# Tuning a nanobody against the molybdopterin synthase sulfur carrier subunit

The target, the molybdopterin synthase sulfur carrier subunit of a Gammaproteobacteria bacterium: MATLFFNSELEKITERRKIYIKSKTYKDFIEEVLSIFPDLQGSGLMEMALAIDGEIIHEPFLVAIPDNSELHFVFKISGG

The starting nanobody, numbered sequentially along its chain: QVQLVESGGGSVQAGGSLRLSCAASGRYIIHYNMAWFRQAPGKERENVAVIDDFGEDTYYAESVKGRFTISRDNAKNTVYLQMNSLKPEDTAVYYCAAVKIGRRLKRGEKEFAYWGQGTQVTVSS

A model of the two together, with the target as the first chain:
């Protein structure tokens, strides 16, 4: 399994710094997060970038989530 | 649906130790806070201990602090209660319980959605 760390904006909703993630695909991972925290619906989770072990994944639907990985949602930086 | 099955109960002399186990099936417990409750004859069921999903936040009833330890092994989908320095007052049916994680650690009996059948612990003088 992996660990998802919430950024400061998402943490305002979840009131938790992290959760375990059992999903192996990006689609299942998003569904897993929303099943635990329905209040995150509409927070644009899929519009944020996903980082796996510090590396931003450009095509998240094409990659597997490794066991023991650390996951972060990262806001896009405009102008960057 | 989470199914919970307790084991490890039995009879022991005062001052002894027991280790209770709660095996979960149907779902992984990684998204659940887990708890032990107990009910002595003629008494209301009371919270004994609670542990969050990471094992970083715990609660213990005052009557068991320093003597009982709740722990979890997410890989084995199992929760434990190590009970040391047992007293006759600890005699009860012990229940494992689960609730989905949320904003804070919940302790009340009514907050827990899934319950085991219970295991008897008897401590004799």
């Amino acid at each position: 399994m992996a660990t998802l760390f919430f950024n400061s904006e998402l943490e305002k909703i979840t009131e938790r710094r992290k959760i375990y993630i059992k999903s192996k695909t990006y689609k299942d991972f998003i569904e897993e997060v929303l099943s635990i925290f329905p209040d995150l619906q509409g927070s644009g989770l899929m519009e944020m970038a996903l980082a796996i072990d510090g590396e931003i994944i450009h095509e998240p639907f094409l990659v597997a989530i490794p066991d023991n990985s650390e996951l972060h949602f990262v806001f896009k930086i405009s102008g960057g | 649906q989470v199914q919970l099955v307790e084991s490890g109960g039995g009879s022991v002399q005062a001052g002894g130790s027991l280790r209770l186990s709660c095996a979960a099936s149907g779902r992984y417990i990684i998204h659940y806070n887990m708890a032990w409750f107990r009910q002595a004859p003629g008494k209301e069921r009371e919270n004994v201990a609670v542990i969050d999903d990471f094992g970083e936040d715990t609660y213990y009833a005052e009557s068991v602090k320093g003597r009982f330890t709740i722990s979890r092994d997410n890989a084995k989908n199992t929760v434990y209660l190590q009970m040391n320095s047992l007293k006759p007052e600890d005699t009860a049916v012990y229940y494992c319980a689960a609730v989905k994680i949320g904003r804070r650690l919940k302790r009340g009996e009514k907050e827990f959605a899934y319950w085991g059948q219970g295991t008897q612990v008897t401590v004799s003088s």

The site combined target strand residues Thr3 and Lys18 to Tyr20, loop residues including Met1, Glu15, Arg16, Lys22 and Phe37, and helical residues including Ile13, Glu32, Ile36 and Asp39. All structures and binding outcomes here came from computation, with nothing measured.

Each step mutated the reference, meaning the best design so far, and only improvements were carried forward. Residues belong to the binder unless marked as the target's.

## Step 1: Position 28

Threonine went in place of Tyr28, a CDR1 residue that lay against target Lys22. The prediction was that this may render the binder more potent than the reference, and it was kept. Thr28 only grazed that lysine. The ring was apparently dispensable, though the contacts did not explain the gain.

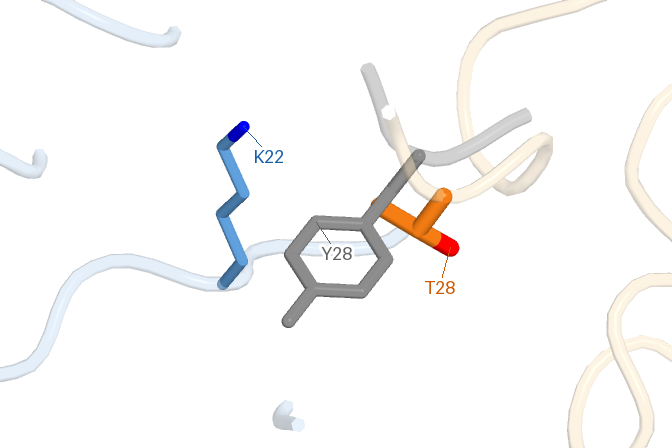
Threonine (orange) in place of Tyr28 (gray), beside target Lys22 (blue). Each close-up shows one of several predicted models, with close polar atoms joined by dashes; a bond that most other predictions lack is treated as absent in the text.

## Step 2: Positions 30, 102 and 103

Valine went in place of Ile30, leucine in place of Gly102 and tyrosine in place of Arg103. Ile30 had rested on target Met1, Tyr20 and Lys22. In CDR3, Gly102 had brushed target Arg16 and Phe37, while Arg103 met target Glu15, hydrogen-bonded to the Ile13 backbone and paired with Asp39.

With these mutations, the binder was expected to bind less avidly. Val30 lost target Lys22, which Thr28 picked up, and Leu102 skimmed target Ile36. Tyr103 retained only target Glu15, so losing arginine's polar bonds was a plausible cost.

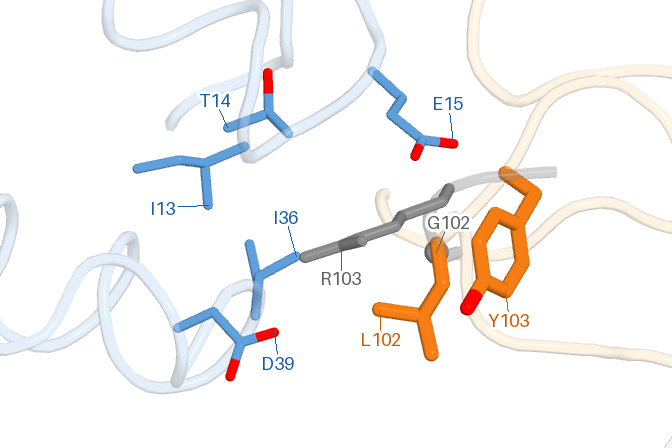
Tyrosine in place of Arg103 and leucine in place of Gly102, near target Glu15, Ile36 and Asp39.

## Step 3: Positions 53, 101 and 103

Glutamate went in place of Asp53, tyrosine in place of Ile101 and glutamine in place of Arg103. Asp53 in CDR2 had paired with target Arg16, Ile101 had leaned on target Ile36, and Arg103 had bridged to target Asp39.

The predicted call was sharply reduced binding. No reliable pose emerged, so neither the added bulk nor the lost charge could be singled out.

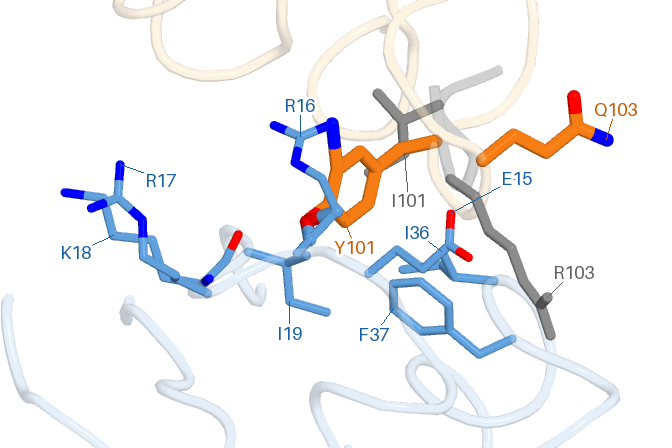
Tyrosine in place of Ile101 and glutamine in place of Arg103, near target Glu15, Arg16 and Ile36.

## Step 4: Positions 27, 31 and 102

Isoleucine went in place of Arg27, phenylalanine in place of His31 and arginine in place of Gly102. Arg27 had no steady contact and Gly102 only faint ones. His31 had hydrogen-bonded to target Glu32 and the Tyr20 backbone while touching Ile36.

This variant's computed binding was much weaker than the reference's, and its placement was uncertain. Phenylalanine cannot make histidine's side-chain hydrogen bonds, which may have contributed.

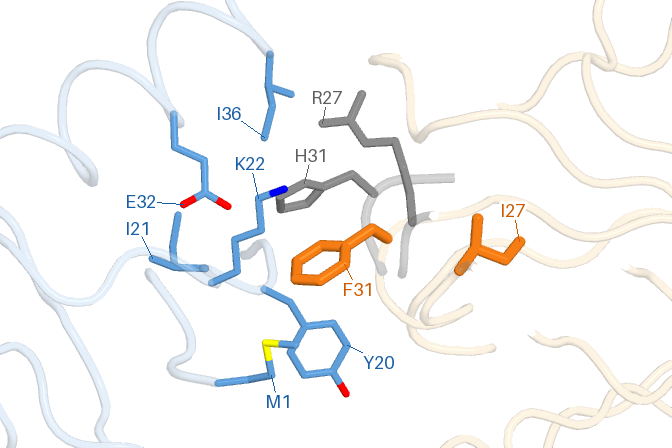
Phenylalanine in place of His31 and isoleucine in place of Arg27, near target Tyr20, Lys22 and Glu32.

## Step 5: Positions 33, 53 and 111

Aspartate went in place of Asn33, proline in place of Asp53 and aspartate in place of Glu111. Only Asp53 had held a steady contact, its salt bridge to target Arg16.

In the model, the trio appeared to boost binding, and it joined the reference. Asp33 took over the salt bridge, Pro53 settled against target Tyr20, and Asp111 made no lasting contact. Ile101 also reached target Ile19, the Gly102 backbone bonded to target Arg16, and Arg103 paired with target Glu15. Moving the acid probably freed position 53 for nonpolar packing, though no mutation was tested alone.

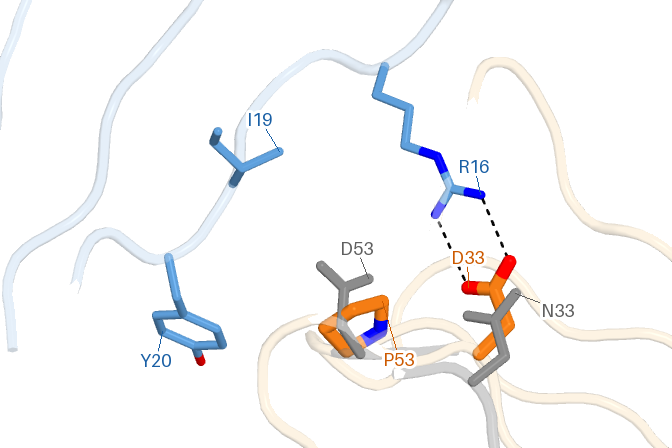
Proline in place of Asp53 and aspartate in place of Asn33, near target Arg16, Ile19 and Tyr20.

## Step 6: Positions 100, 102 and 108

Leucine went in place of Lys100, and serine in place of both Gly102 and Gly108. Lys100 had grazed target Ser35, the Gly102 backbone had bonded to target Arg16, and Gly108 had no steady partner.

The variant looked like a better binder in the prediction and became the reference. Leu100 packed against target Ile36, Ser102 brushed target Thr14, Ile36 and Phe37, and Ser108 stayed unengaged. Backbone bonding to target Arg16 passed from residues 102 and 104 to Arg103, which stopped packing on target Glu15. The added hydrophobic contact may have helped.

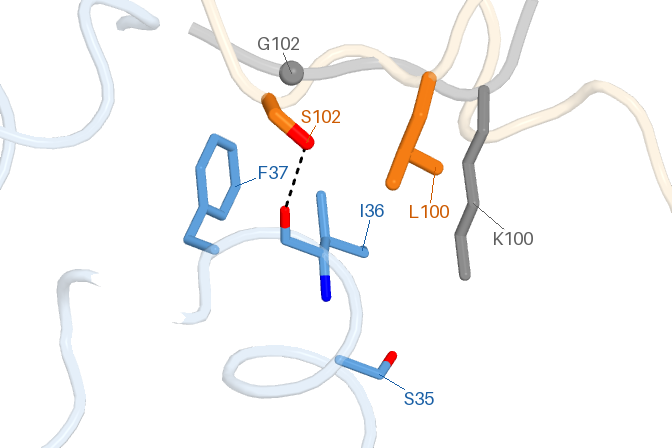
Serine in place of Gly102 and leucine in place of Lys100, near target Ser35, Ile36 and Phe37.

## Step 7: Position 56

Tyrosine went in place of Glu56, the CDR2 partner of target Lys18. Modelling suggested this may leave the binder far less potent, and it gave no dependable pose. A bulky neutral ring cannot form a salt bridge, which made losing that charge pair the likely cause.

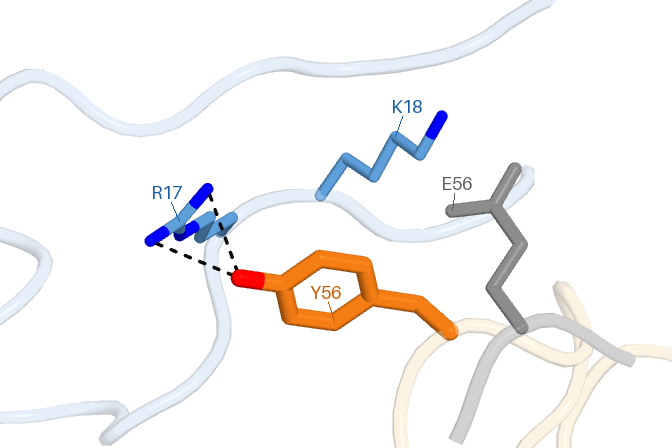
Tyrosine in place of Glu56, near target Arg17 and Lys18.

## Step 8: Positions 52, 54 and 105

Asparagine went in place of Asp52, isoleucine in place of Phe54 and glutamine in place of Leu105. Asp52 and Leu105 had just reached target Arg16, whereas Phe54 covered target Thr3, Lys18, Ile19 and Tyr20.

So mutated, the binder was predicted to bind much less avidly. Its position was unresolved, but a branched side chain might cover the strands less well than a flat ring.

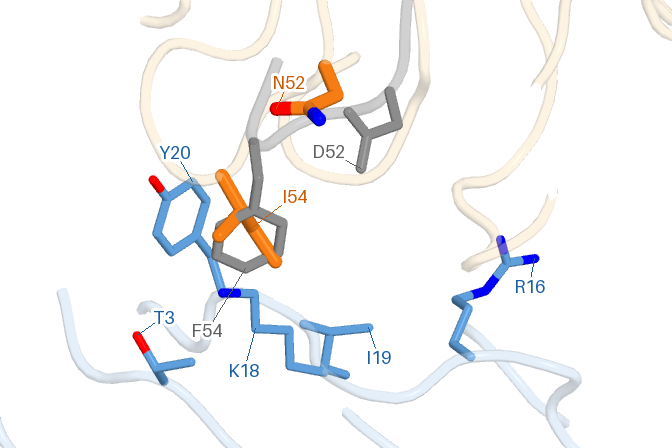
Isoleucine in place of Phe54 and asparagine in place of Asp52, near target Thr3, Arg16 and Tyr20.

## Step 9: Positions 54, 101 and 102

Tyrosine went in place of Phe54, leucine in place of Ile101 and glycine in place of Ser102. Phe54 had covered the target's strands, Ile101 had packed against target Arg16, Ile19 and Ile36, and Ser102 had touched only lightly.

The computed verdict was greatly reduced binding, without a trustworthy pose. Glycine had been tolerated earlier, so the extra hydroxyl or shifted branching may have disturbed a close fit.

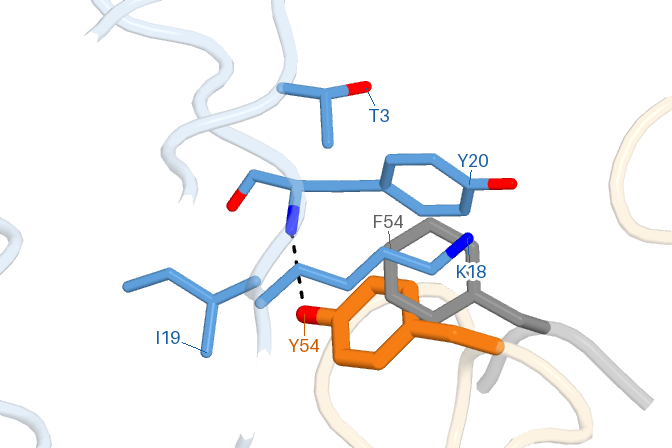
Tyrosine in place of Phe54, near target Thr3, Lys18, Ile19 and Tyr20.

## Step 10: Positions 30, 54 and 56

Glutamine went in place of both Ile30 and Glu56, and leucine in place of Phe54. Ile30 and Phe54 had shared target Tyr20, and Glu56 had paired with target Lys18.

Predicted binding fell far below the reference's, and the model could not settle on an arrangement. Two packing residues and a charge had changed together, and any could have mattered.

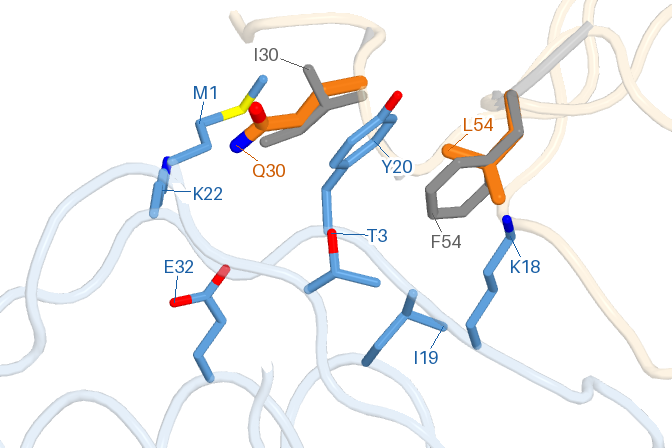
Leucine in place of Phe54 and glutamine in place of Ile30, laid onto the reference pose near target Met1, Lys18 and Tyr20.

## Step 11: Positions 53, 104 and 105

Tyrosine went in place of Pro53, threonine in place of Arg104 and phenylalanine in place of Leu105. Pro53 had rested on target Tyr20, Arg104 had skimmed target Glu15 and Arg16, and Leu105 only the latter.

The set appeared to compromise predicted binding severely. Without a credible pose, crowding at position 53 remained only a guess.

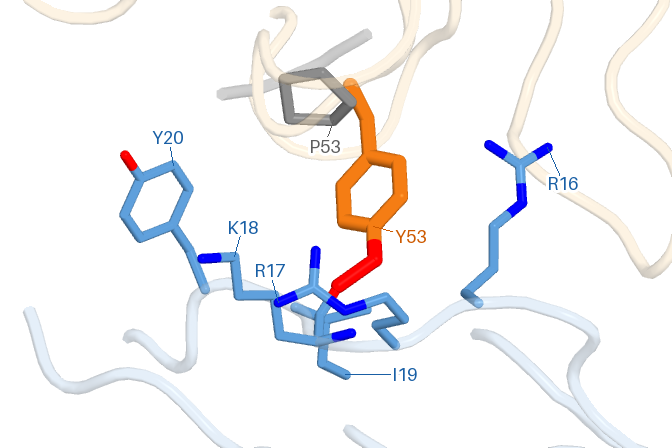
Tyrosine in place of Pro53, near target Arg16, Ile19 and Tyr20.

## Step 12: Position 112

Tyrosine went in place of Phe112, a CDR3 residue with no stable target contact. The modelled variant looked like a worse binder than the reference. Tyr112 made no stable contact either, so the interface offered no explanation.

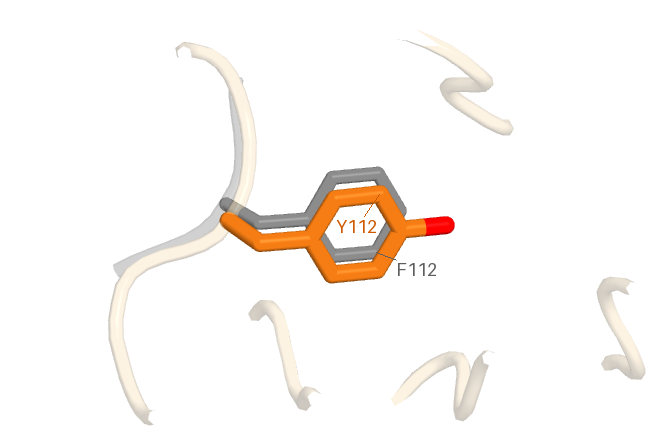
Tyrosine in place of Phe112, with no target residue close enough to draw.

## Step 13: Position 102

Valine went in place of Ser102, which had lightly touched target Thr14, Ile36 and Phe37. By prediction, this may make the binder less potent. Valine kept those touches, but Arg103 lost its hydrogen bond to the target's Ile13 backbone. The larger side chain perhaps nudged the loop out of position.

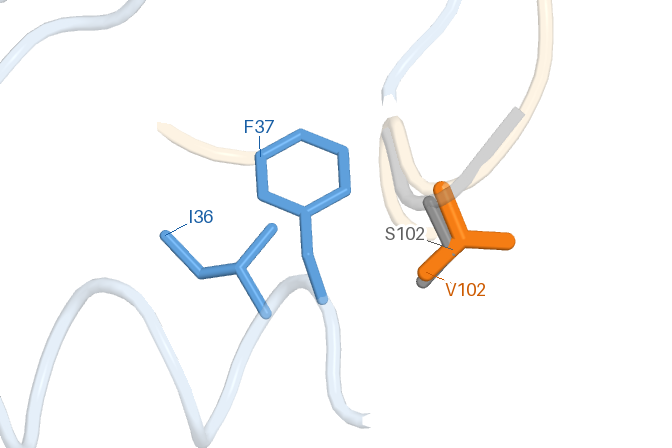
Valine in place of Ser102, near target Ile36 and Phe37.

## Step 14: Positions 28, 103 and 104

Serine went in place of Thr28, tryptophan in place of Arg103 and leucine in place of Arg104. Thr28 and Arg104 had been marginal contacts, while Arg103 bonded to target Ile13, Arg16 and Asp39.

With this trio, the binder was expected to bind far less avidly. Ser28 lost touch, Leu104 lay against target Glu15, and Trp103 merely grazed target Arg16. The new packing probably could not replace arginine's polar network.

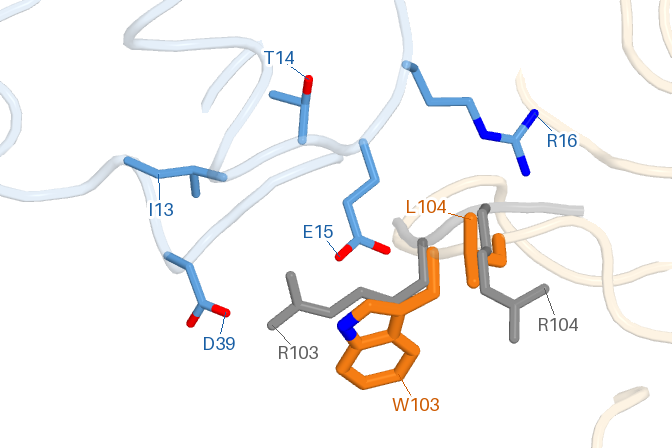
Tryptophan in place of Arg103 and leucine in place of Arg104, near target Glu15, Arg16 and Asp39.

## Step 15: Positions 31, 102 and 103

Leucine went in place of both His31 and Ser102, and glutamine in place of Arg103. His31 had bonded to target Tyr20 and Glu32, Ser102 had brushed target Phe37, and Arg103 had paired with target Asp39.

The forecast was a steep drop in binding. Leu31 only packed on target Tyr20, while the backbones of Leu102 and Arg104 bonded to target Arg16. Gln103 met target Thr14 and Phe37 and hydrogen-bonded to Asp39 and the Ile13 backbone. Losing the salt bridge and histidine's bonds likely outweighed these contacts.

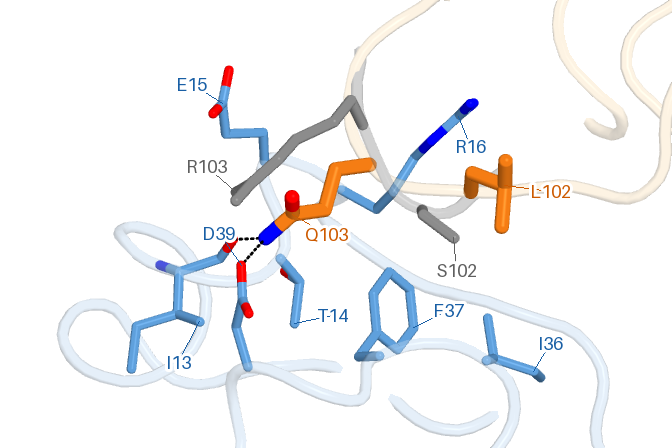
Glutamine in place of Arg103 and leucine in place of Ser102, near target Ile13, Arg16, Phe37 and Asp39.

## Step 16: Positions 33, 56 and 102

Asparagine went in place of Asp33, and aspartate in place of both Glu56 and Ser102. The original acids had paired with target Arg16 and Lys18 respectively, and Ser102 had skimmed target Phe37.

Binding was computed to be much weaker than the reference's. Asp56 kept its salt bridge, Asp102 packed on target Phe37 and Thr28 on target Lys22. However, Asn33 disengaged and Arg103 released target Ile13 and Asp39. Two broken salt bridges plausibly explained the loss.

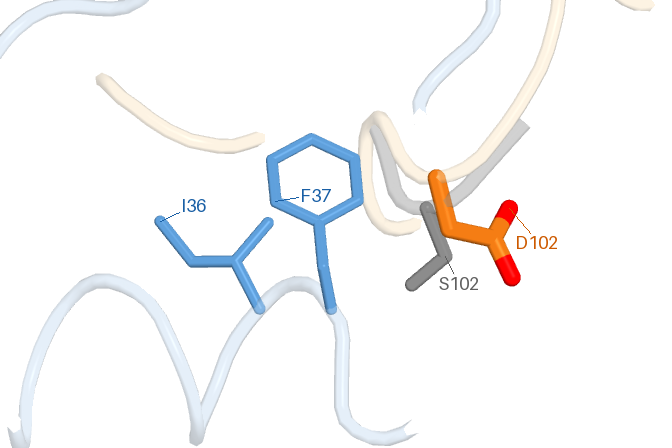
Aspartate in place of Ser102, near target Ile36 and Phe37.

## Step 17: Positions 30, 53 and 105

Valine went in place of Ile30, leucine in place of Pro53 and tyrosine in place of Leu105. Ile30 and Pro53 had both packed against target Tyr20, and Leu105 had grazed target Arg16.

These mutations appeared to harm modelled binding badly and left the docking uncertain. The fit around target Tyr20 may have been sensitive to shape.

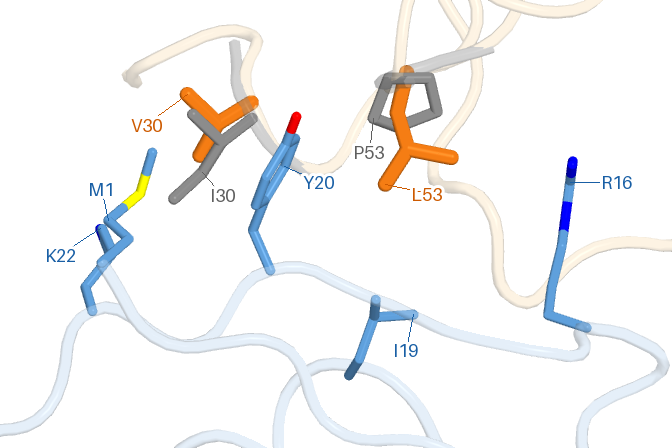
Valine in place of Ile30 and leucine in place of Pro53, near target Met1, Tyr20 and Lys22.

## Step 18: Positions 54, 101 and 105

Leucine went in place of both Phe54 and Ile101, and aspartate in place of Leu105. Phe54 and Ile101 had shared target Ile19, while Leu105 sat at the edge of target Arg16.

In prediction, this looked like a far worse binder, with no convincing pose. Every replacement of Phe54 had fared this way, although always alongside other mutations.

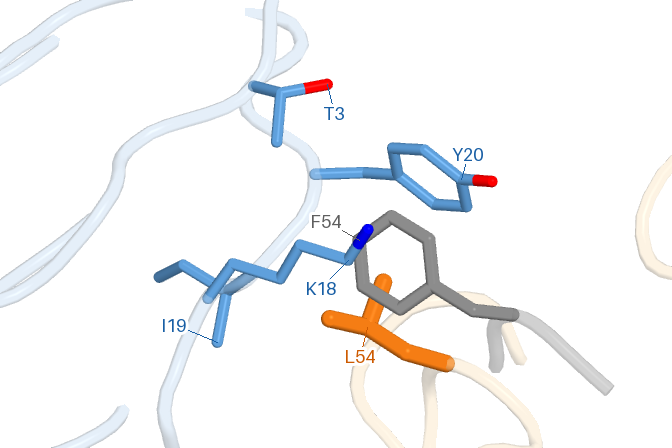
Leucine in place of Phe54, near target Thr3, Lys18, Ile19 and Tyr20.

## Step 19: Positions 56, 100 and 102

Aspartate went in place of Glu56, lysine in place of Leu100 and glycine in place of Ser102. Glu56 had paired with target Lys18, Leu100 had packed against target Ile36, and Ser102 had brushed it.

The calculation indicated that these may render the binder less potent. Asp56 retained the salt bridge and the Gly102 backbone bonded to target Arg16, but Lys100 found no steady partner. This was consistent with leucine's packing being useful, without isolating it.

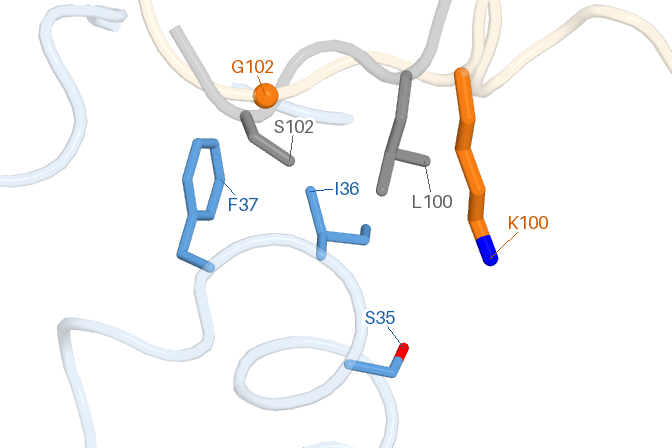
Glycine in place of Ser102 and lysine in place of Leu100, near target Ser35, Ile36 and Phe37.

## The resulting design

The best design came from step 6 and carried Thr28, Asp33, Pro53, Leu100, Ser102, Ser108 and Asp111. It was predicted to bind far better than the starting nanobody, with a confidently modelled interface.

Its sequence: QVQLVESGGGSVQAGGSLRLSCAASGRTIIHYDMAWFRQAPGKERENVAVIDPFGEDTYYAESVKGRFTISRDNAKNTVYLQMNSLKPEDTAVYYCAAVLISRRLKRSEKDFAYWGQGTQVTVSS

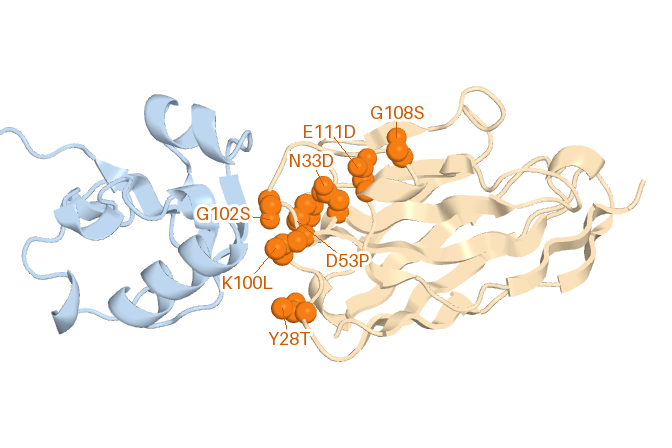
The whole final complex, with the target pale blue, the binder pale orange and side chains that differ from the start as orange spheres.

## What the predictions favored

The predictions favored close nonpolar packing on two patches: Ile30, Pro53 and Phe54 around target Tyr20, and Leu100 and Ile101 against target Ile36. Matched charges accompanied them, with acids at 33 and 56 facing target Arg16 and Lys18, and arginine at 103 facing target Asp39. His31 supplied hydrogen bonds to target Glu32 and the Tyr20 backbone. Small residues suited positions 28 and 102.

Single mutations argued against tyrosine at 56 or 112 and valine at 102. Less directly, combined mutations warned against removing those charges, replacing His31, Phe54 or Ile101, or putting a large side chain at 53.